Designing a minibinder against a 2OG-Fe(II) oxygenase

The target is a 2OG-Fe(II) oxygenase: MTGLSHYIRTYSGALPDGFCEQVVQQFESDPSNQTRNGGSVRAGLSESSWLEMDLSDFTGFNFRNVILNCLRHYKSAYEKDCGIRPALPDAGDLAPLVVKRYDPGGADRFQPHFDSIGEVADRYLVFLWYLNGVDEGGETEFVDLDIRSRPETGKLLIFPPFWMYRHAGRPPVSGPKYILSTYTLW

The starting minibinder: MTEERKEQLLEFMLKLFPGYLERNKDSGLSEDELIEKFAMEIFSDVPVSEEDQKEIIKEIRERR

Computed backbone of the complex, before any changes:
Amino acid sequence: MTGLSHYIRTYSGALPDGFCEQVVQQFESDPSNQTRNGGSVRAGLSESSWLEMDLSDFTGFNFRNVILNCLRHYKSAYEKDCGIRPALPDAGDLAPLVVKRYDPGGADRFQPHFDSIGEVADRYLVFLWYLNGVDEGGETEFVDLDIRSRPETGKLLIFPPFWMYRHAGRPPVSGPKYILSTYTLW
Amino acid sequence: MTEERKEQLLEFMLKLFPGYLERNKDSGLSEDELIEKFAMEIFSDVPVSEEDQKEIIKEIRERR
Repeated sequence: MTGLSHYIRTYSGALPDGFCEQVVQQFESDPSNQTRNGGSVRAGLSESSWLEMDLSDFTGFNFRNVILNCLRHYKSAYEKDCGIRPALPDAGDLAPLVVKRYDPGGADRFQPHFDSIGEVADRYLVFLWYLNGVDEGGETEFVDLDIRSRPETGKLLIFPPFWMYRHAGRPPVSGPKYILSTYTLW
Repeated sequence: MTEERKEQLLEFMLKLFPGYLERNKDSGLSEDELIEKFAMEIFSDVPVSEEDQKEIIKEIRERR
């Protein structure tokens, strides 16, 4: 019997450490493009806070292609591992590549939510790369399924963006958490 | 780069190259040319010495 947890998959070492470091460096080198999100800034996110940067407009052509190649490889692996037939639509377009930083010791977190809704209802898979490890805190928690994914440098987390996969970014404790995320679109 | 970092990068590239090759089979480029194009796209994003670049490309040609 196939349960919801069957469609939550992780892939260790999906990005090399050097790539993760370069993405973090890209984020840190341009503080003027870092935007605070959550809290009173966005309706419905009053219990959330993080810094983010949309790298889609600032990433080089080659960097974007490398991430896209990585995504295509692991999308195929995910389909095989989950037994998805026929294959999901090709990843012709991606949602923006977004880096998020959560700082320890404060209010930074992402409250329980799901990702395919309203103007972004065309999302059909979440791709989340952890860009660094966090020894304590910072897990991605599927709050209705009692499943947690720990931050680990280069680890990729793939899951459906629908309400059954409601999830939270738990506050990091031992250090900052960086993630890179995008979505495949119908 | 350290030997660990080099091996990690090589494993990543070997993992992704078959898909890259399939998607570029109609490019008019030989497989050797595609190996070099693929590698240079990655090296533009991760600092790798010229010596390590040559070694990695050689390993991909031999192990793919």

All structures and changes in binding described here are computed predictions, not laboratory measurements.

1. What does Glu36Tyr + Ser49Asp + Glu62Lys do to the starting binder, our first parent? It is predicted to be strongly deleterious. These binder positions lie in helix 2, a loop and helix 3, respectively, and none makes a steady contact with the target before or after substitution. Yet the binder is modelled in a different pose. The contacts do not explain the loss, and the parent stays.

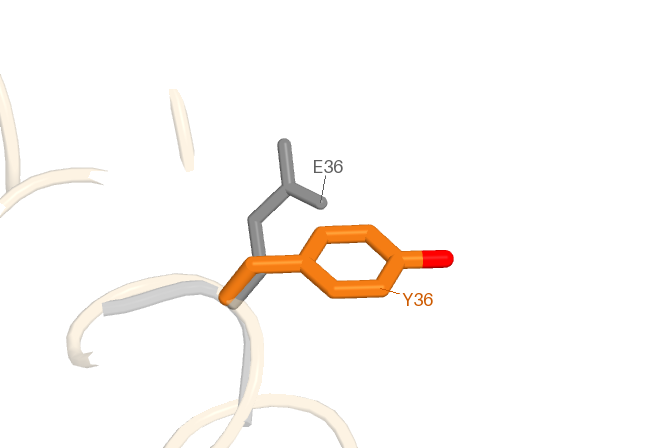
Glu36Tyr, with the old binder laid onto the new pose, the old side chain in gray and the new in orange; target residues, blue in these close-ups, are too distant to be drawn here. In every panel, a dashed line is a polar contact in that particular model; some don't hold up in repeat predictions, and the text doesn't count them.

2. How does the binder fare with Arg5Thr + Lys15Glu + Glu41Lys? Affinity is expected to fall sharply, so the substitutions are dropped. In the parent's helix 1, Arg5 forms a salt bridge with target Glu21, while Lys15 lies against target His73 and Tyr74 and hydrogen-bonds to them. Glu41, in binder helix 2, rests on target Asn62. The variant cannot be placed reliably, so its contacts are unknown. Losing the positive charge that pairs with target Glu21 is a plausible cost, but either charge reversal could also contribute.

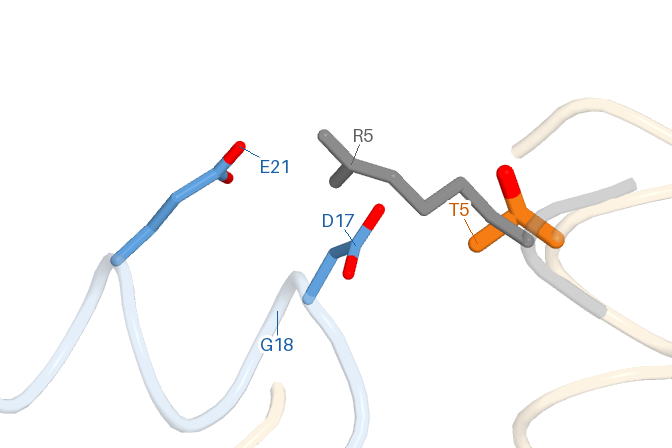
Arg5Thr, with the variant laid onto the parent's pose, beside target Asp17, Gly18 and Glu21.

3. What follows from Arg23Gln + Val46Ile? The pair is predicted to strengthen binding and gives us a new parent. Arg23, in binder helix 1, hydrogen-bonds to target Asn69 but brings its positive charge close to target Arg72. The uncharged Gln23 hydrogen-bonds to that arginine instead. In the binder's loop, Ile46 keeps valine's contact with target Phe19 and also reaches target Val66. Less repulsion and fuller hydrophobic packing may both help, although their shares cannot be separated. The gain comes despite a lost hydrogen bond between binder Ser44 and target Asn62.

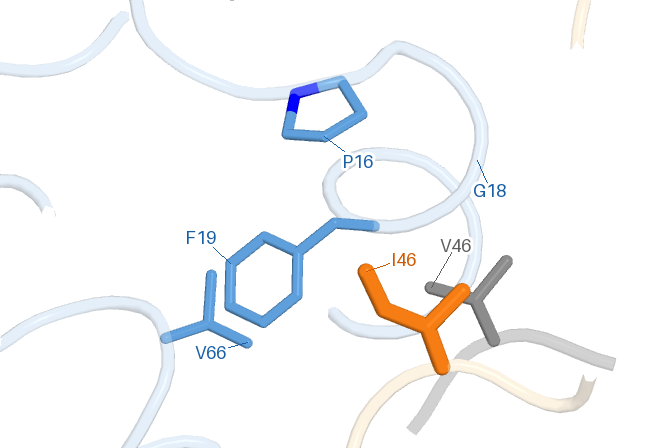
Val46Ile with target Pro16, Gly18, Phe19 and Val66.

4. What about Lys15Arg on its own? It is predicted to be neutral, and the parent keeps lysine. Both side chains lie against target His73 and hydrogen-bond to target Tyr74. Arginine adds a hydrogen bond to the backbone of target Gly13, while the bond from the binder's backbone to target His73 disappears. This looks like an even trade between long, positively charged residues.

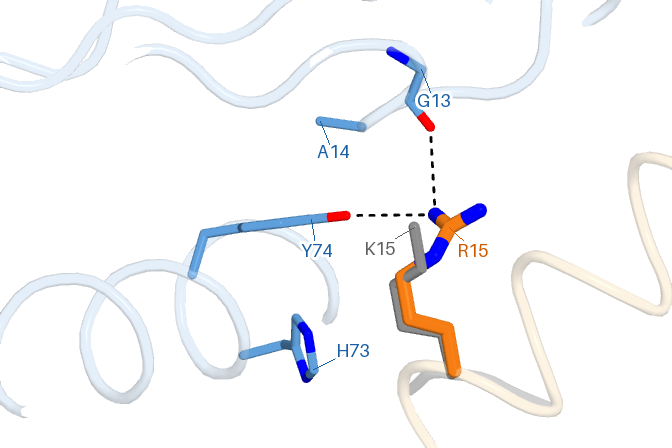
Lys15Arg with target Gly13, Ala14, His73 and Tyr74.

5. And how does Arg61Lys, in binder helix 3, turn out? Predicted binding is essentially unchanged, and the substitution is not kept. Neither residue steadily touches the target, and the charge is conserved, which fits the result. Elsewhere, binder Asp45 gains a hydrogen bond to the backbone of target Val66, and binder Arg5 stops packing against target Asp17, with no evident net effect.

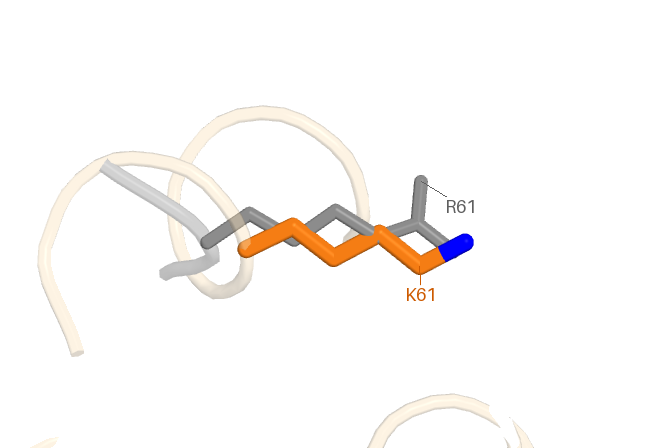
Arg61Lys, with no target residue near enough to be drawn.

6. What should we expect of Lys15Arg + Asp45Leu + Pro47Ser? The combination is predicted to be beneficial and becomes the parent. Asp45, in binder helix 2, hydrogen-bonds to the target backbone at Phe63 and Asn65, but holds its charge against the hydrophobic target residues Phe19, Phe63 and Val66. Leu45 gives up those bonds and packs against the same patch and target Asn62. In the loop, Ser47 loses proline's contacts with target Gln22 and Phe61. Binder Arg15 again reaches target Gly13, and binder Ser44 recovers its bond to target Asn62. Since Lys15Arg alone is neutral, a nonpolar residue on a nonpolar patch is an attractive explanation, but no variant isolates Asp45Leu.

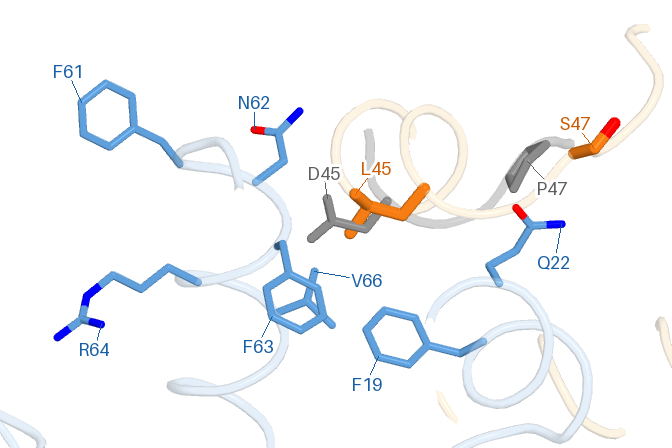
Asp45Leu + Pro47Ser with target Phe19, Gln22, Phe61, Asn62, Phe63 and Val66.

7. Where does Arg15His + Gln23Glu + Leu45Asp take the design? It is predicted to weaken binding greatly, and the parent stands. No trustworthy pose emerges, so we can reason only from the old contacts. Histidine may be too short to span target Gly13, His73 and Tyr74 as arginine does, and aspartate would return a charge to the patch around target Phe19. Glutamate might seem a natural partner for target Arg72, but if it offers anything, it does not rescue this combination.

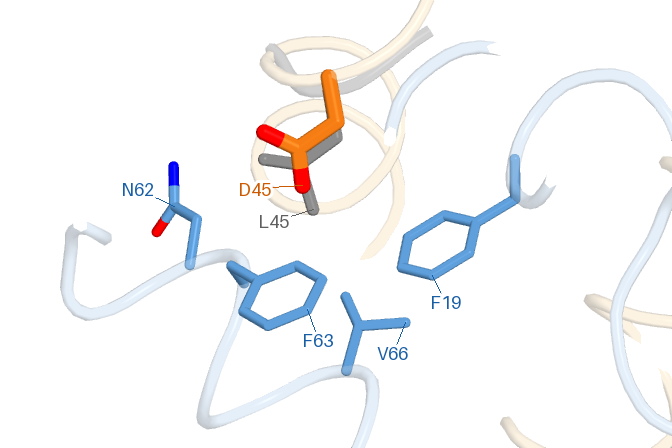
Leu45Asp, with the variant laid onto the parent's pose, beside target Phe19, Asn62, Phe63 and Val66.

8. What is the effect of Arg5Gln + Ile46Leu? Affinity is expected to stay about the same, so the parent is retained. Binder Arg5 forms salt bridges with target Asp17 and Glu21, whereas Gln5 has no lasting contact. Binder Leu46 stays on target Phe19 and touches target Gln22 in place of Gly18. The salt bridges may be worth less than they appear, as is common where water competes for charges, or the leucine may compensate for their loss.

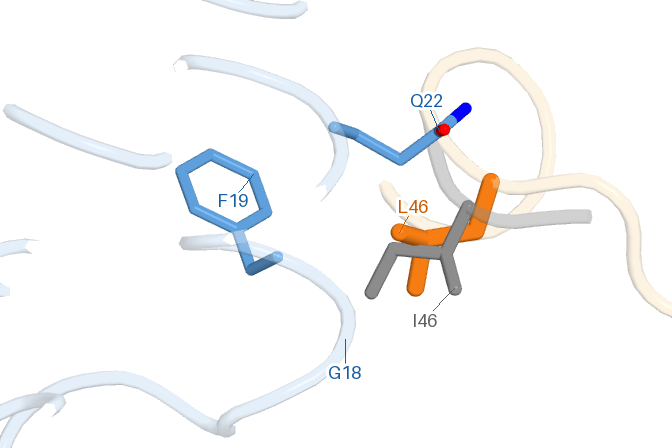
Ile46Leu with target Gly18, Phe19 and Gln22.

9. How does Gln8Met + Tyr20His + Glu41Asp compare with the parent? It is expected to reduce affinity substantially and is set aside. Gln8, in binder helix 1, packs against target Pro16 and Asp17 and hydrogen-bonds to both the backbone and side chain of that aspartate. Methionine still touches the aspartate but has no amide to make these bonds. Binder position 20 only grazes target Asn69 with either residue, and position 41 stays against target Asn62. Binder Gln23 also loses its bond to target Arg72. The missing amide at position 8 is a likely contributor, though it is not tested alone here.

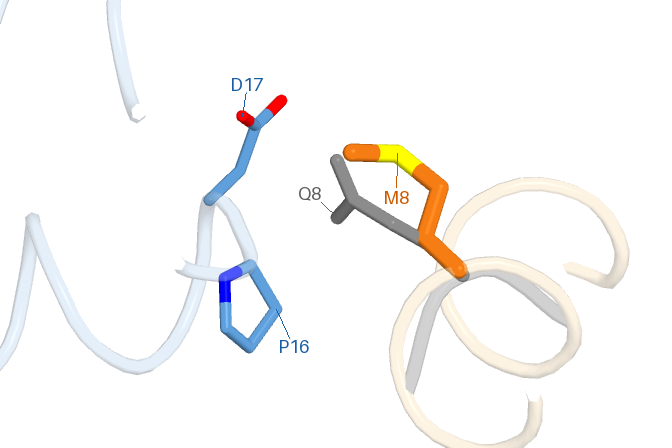
Gln8Met with target Pro16 and Asp17.

10. What happens with Gln8Phe + Leu16Lys + Leu45Phe? The set is predicted to be severely deleterious and is not carried forward. Its placement on the target is too uncertain to give contacts. In the parent, Leu16 of helix 1 nestles against target Asn69, Cys70 and His73, where a lysine could pay a price for burying its charge. Phenylalanine cannot reproduce the side-chain hydrogen bonds of binder Gln8, and it may be too bulky at position 45. Any of these could account for the loss.

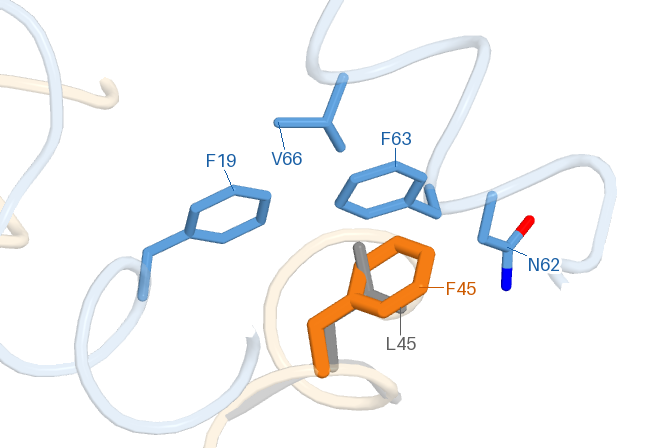
Leu45Phe, with the variant laid onto the parent's pose, beside target Phe19, Asn62, Phe63 and Val66.

11. What does Leu21Lys, in binder helix 1, do? It is expected to enhance affinity, and this variant becomes the parent. Neither residue makes steady contact with the target. Nearby, binder Gln23 gains a hydrogen bond to target Asn65 and loses its bond to target Arg72. Lysine may suit a position outside the interface better than leucine, or subtly shift the helix, but the contacts offer no direct explanation.

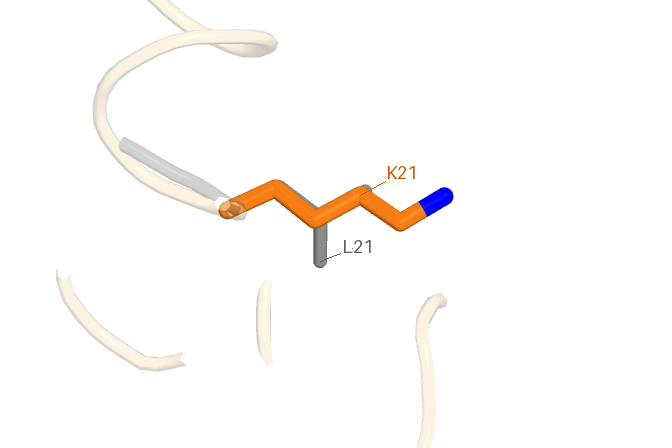
Leu21Lys, with no target residue near enough to be drawn.

12. What if the parent now receives Gln23Arg + Ile46Val? This return to the starting residues is predicted to weaken binding and is discarded. Binder Gln23 hydrogen-bonds to target Asn65 and Asn69. Arginine keeps only the latter bond and again sits close to the like charge of target Arg72. At binder position 46, both residues touch target Phe19. The result agrees with round 3, and the contacts point toward position 23, though the same two positions have again changed together.

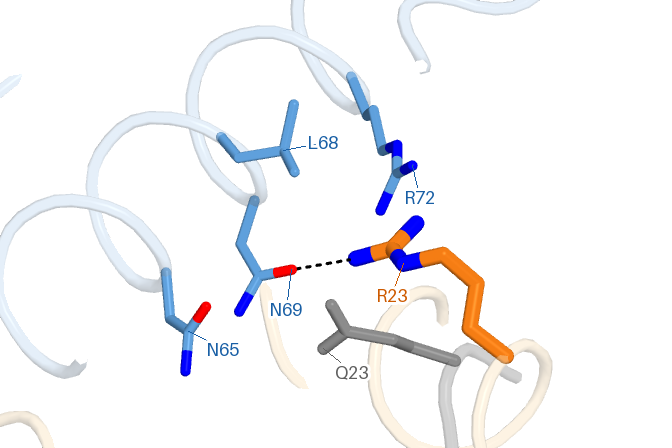
Gln23Arg with target Asn65, Leu68, Asn69 and Arg72.

13. How does the design respond to Arg5His + Arg15Gly + Glu41Lys? A large loss of affinity is predicted, leaving the parent in place. Binder His5 merely brushes target Asp17, without arginine's salt bridges. Binder Gly15 retains the backbone hydrogen bond to target His73 but loses the side-chain contacts with target Gly13, His73 and Tyr74, and glycine also tends to destabilize helices. Binder Lys41 hydrogen-bonds to target Asn62, whereas glutamate bonds to target Asn65. Because round 8 tolerates the loss of Arg5, suspicion falls more on positions 15 and 41.

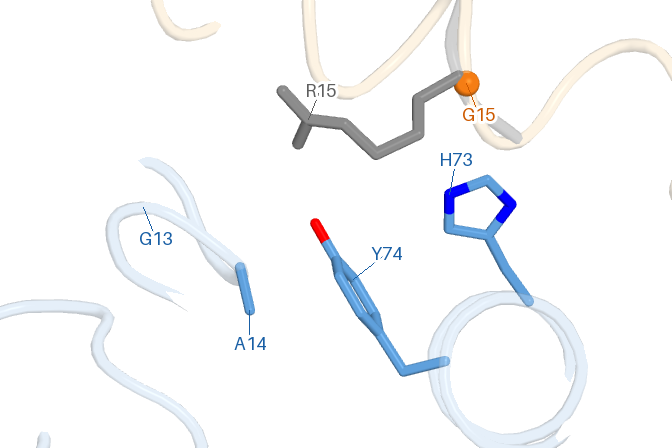
Arg15Gly with target Gly13, Ala14, His73 and Tyr74.

14. What comes of Arg5Lys + Glu41His + Leu45Thr? Together they are predicted to weaken binding markedly, and none is kept. Binder Lys5 preserves the salt bridge to target Glu21 but not to Asp17. Binder His41 lies against target Phe61 and Asn65 and hydrogen-bonds to Asn62. Binder Thr45 still touches target Phe19 and Phe63 but no longer reaches Asn62 or Val66. Binder Gln23 also loses its bonds to target Asn65 and Asn69. A smaller, more polar residue probably covers the hydrophobic patch less well, although the other substitutions may share the blame.

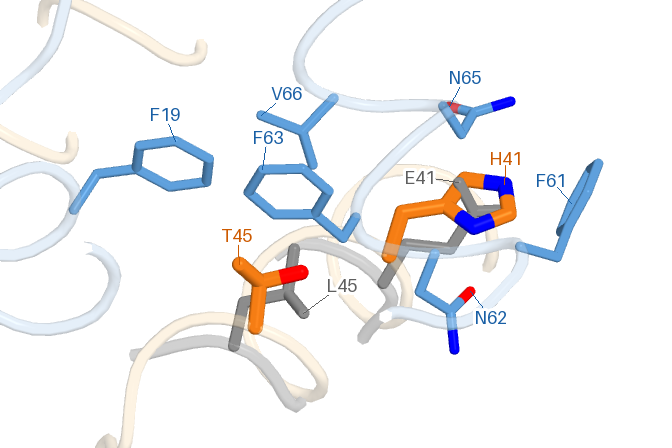
Leu45Thr + Glu41His with target Phe19, Phe61, Asn62, Phe63, Asn65 and Val66.

15. What does Gln8Tyr do by itself? It is predicted to be deleterious, so the parent keeps glutamine. The ring maintains packing with target Pro16 and Asp17 and extends to target Gly13, but glutamine's hydrogen bonds to the aspartate vanish. Binder Arg5 also loses its packing and salt bridge with that residue. This isolated substitution suggests that broader packing here does not make up for well-placed polar contacts.

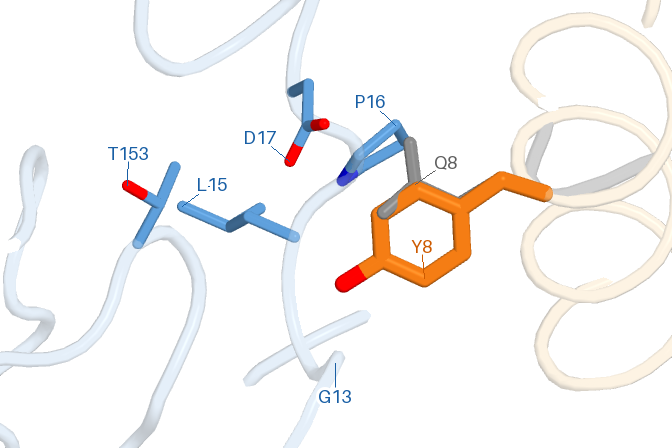
Gln8Tyr with target Gly13, Leu15, Pro16, Asp17 and Thr153.

The best design overall carries Lys15Arg + Leu21Lys + Arg23Gln + Asp45Leu + Val46Ile + Pro47Ser, from rounds 3, 6 and 11. It is predicted to bind far better than the starting design, and its interface is modelled with confidence.

Its sequence: MTEERKEQLLEFMLRLFPGYKEQNKDSGLSEDELIEKFAMEIFSLISVSEEDQKEIIKEIRERR

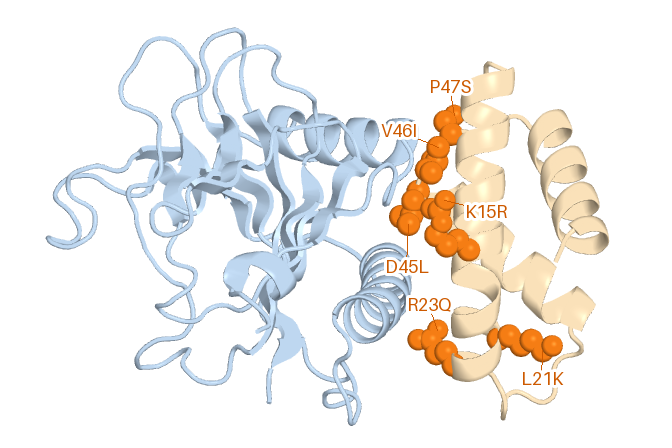
The whole final complex, with the target in pale blue, the binder in pale orange and the side chains that differ from the start as orange spheres.

So what does this target want from a binder? The predictions favor a hydrophobic center. Binder Phe12, never varied, lies against target Ala14, Leu15, Pro16, Val66 and Cys70, and binder Leu16 meets target Asn69, Cys70 and His73. Sizeable aliphatic side chains are favored at binder positions 45 and 46, with Leu45 covering target Phe19, Phe63 and Val66, and isoleucine or perhaps leucine beside it on target Phe19.

Around that center, the predictions favor polar partners: binder Gln8 for target Asp17, arginine or lysine at position 15 for target His73 and Tyr74, and an uncharged Gln23 for target Asn65 and Asn69. Binder Glu41 and Ser44 hydrogen-bond to target Asn65 and Asn62, respectively, while the salt bridges of binder Arg5 appear more negotiable. Away from the contacts, lysine is preferred to leucine at binder position 21.

The predictions argue against trading the amide at binder position 8 for a ring. Less directly, because those substitutions come in groups, they also argue against a positive charge beside target Arg72, a charge at position 16, a short or acidic residue at position 15, and a small polar or charged residue at position 45.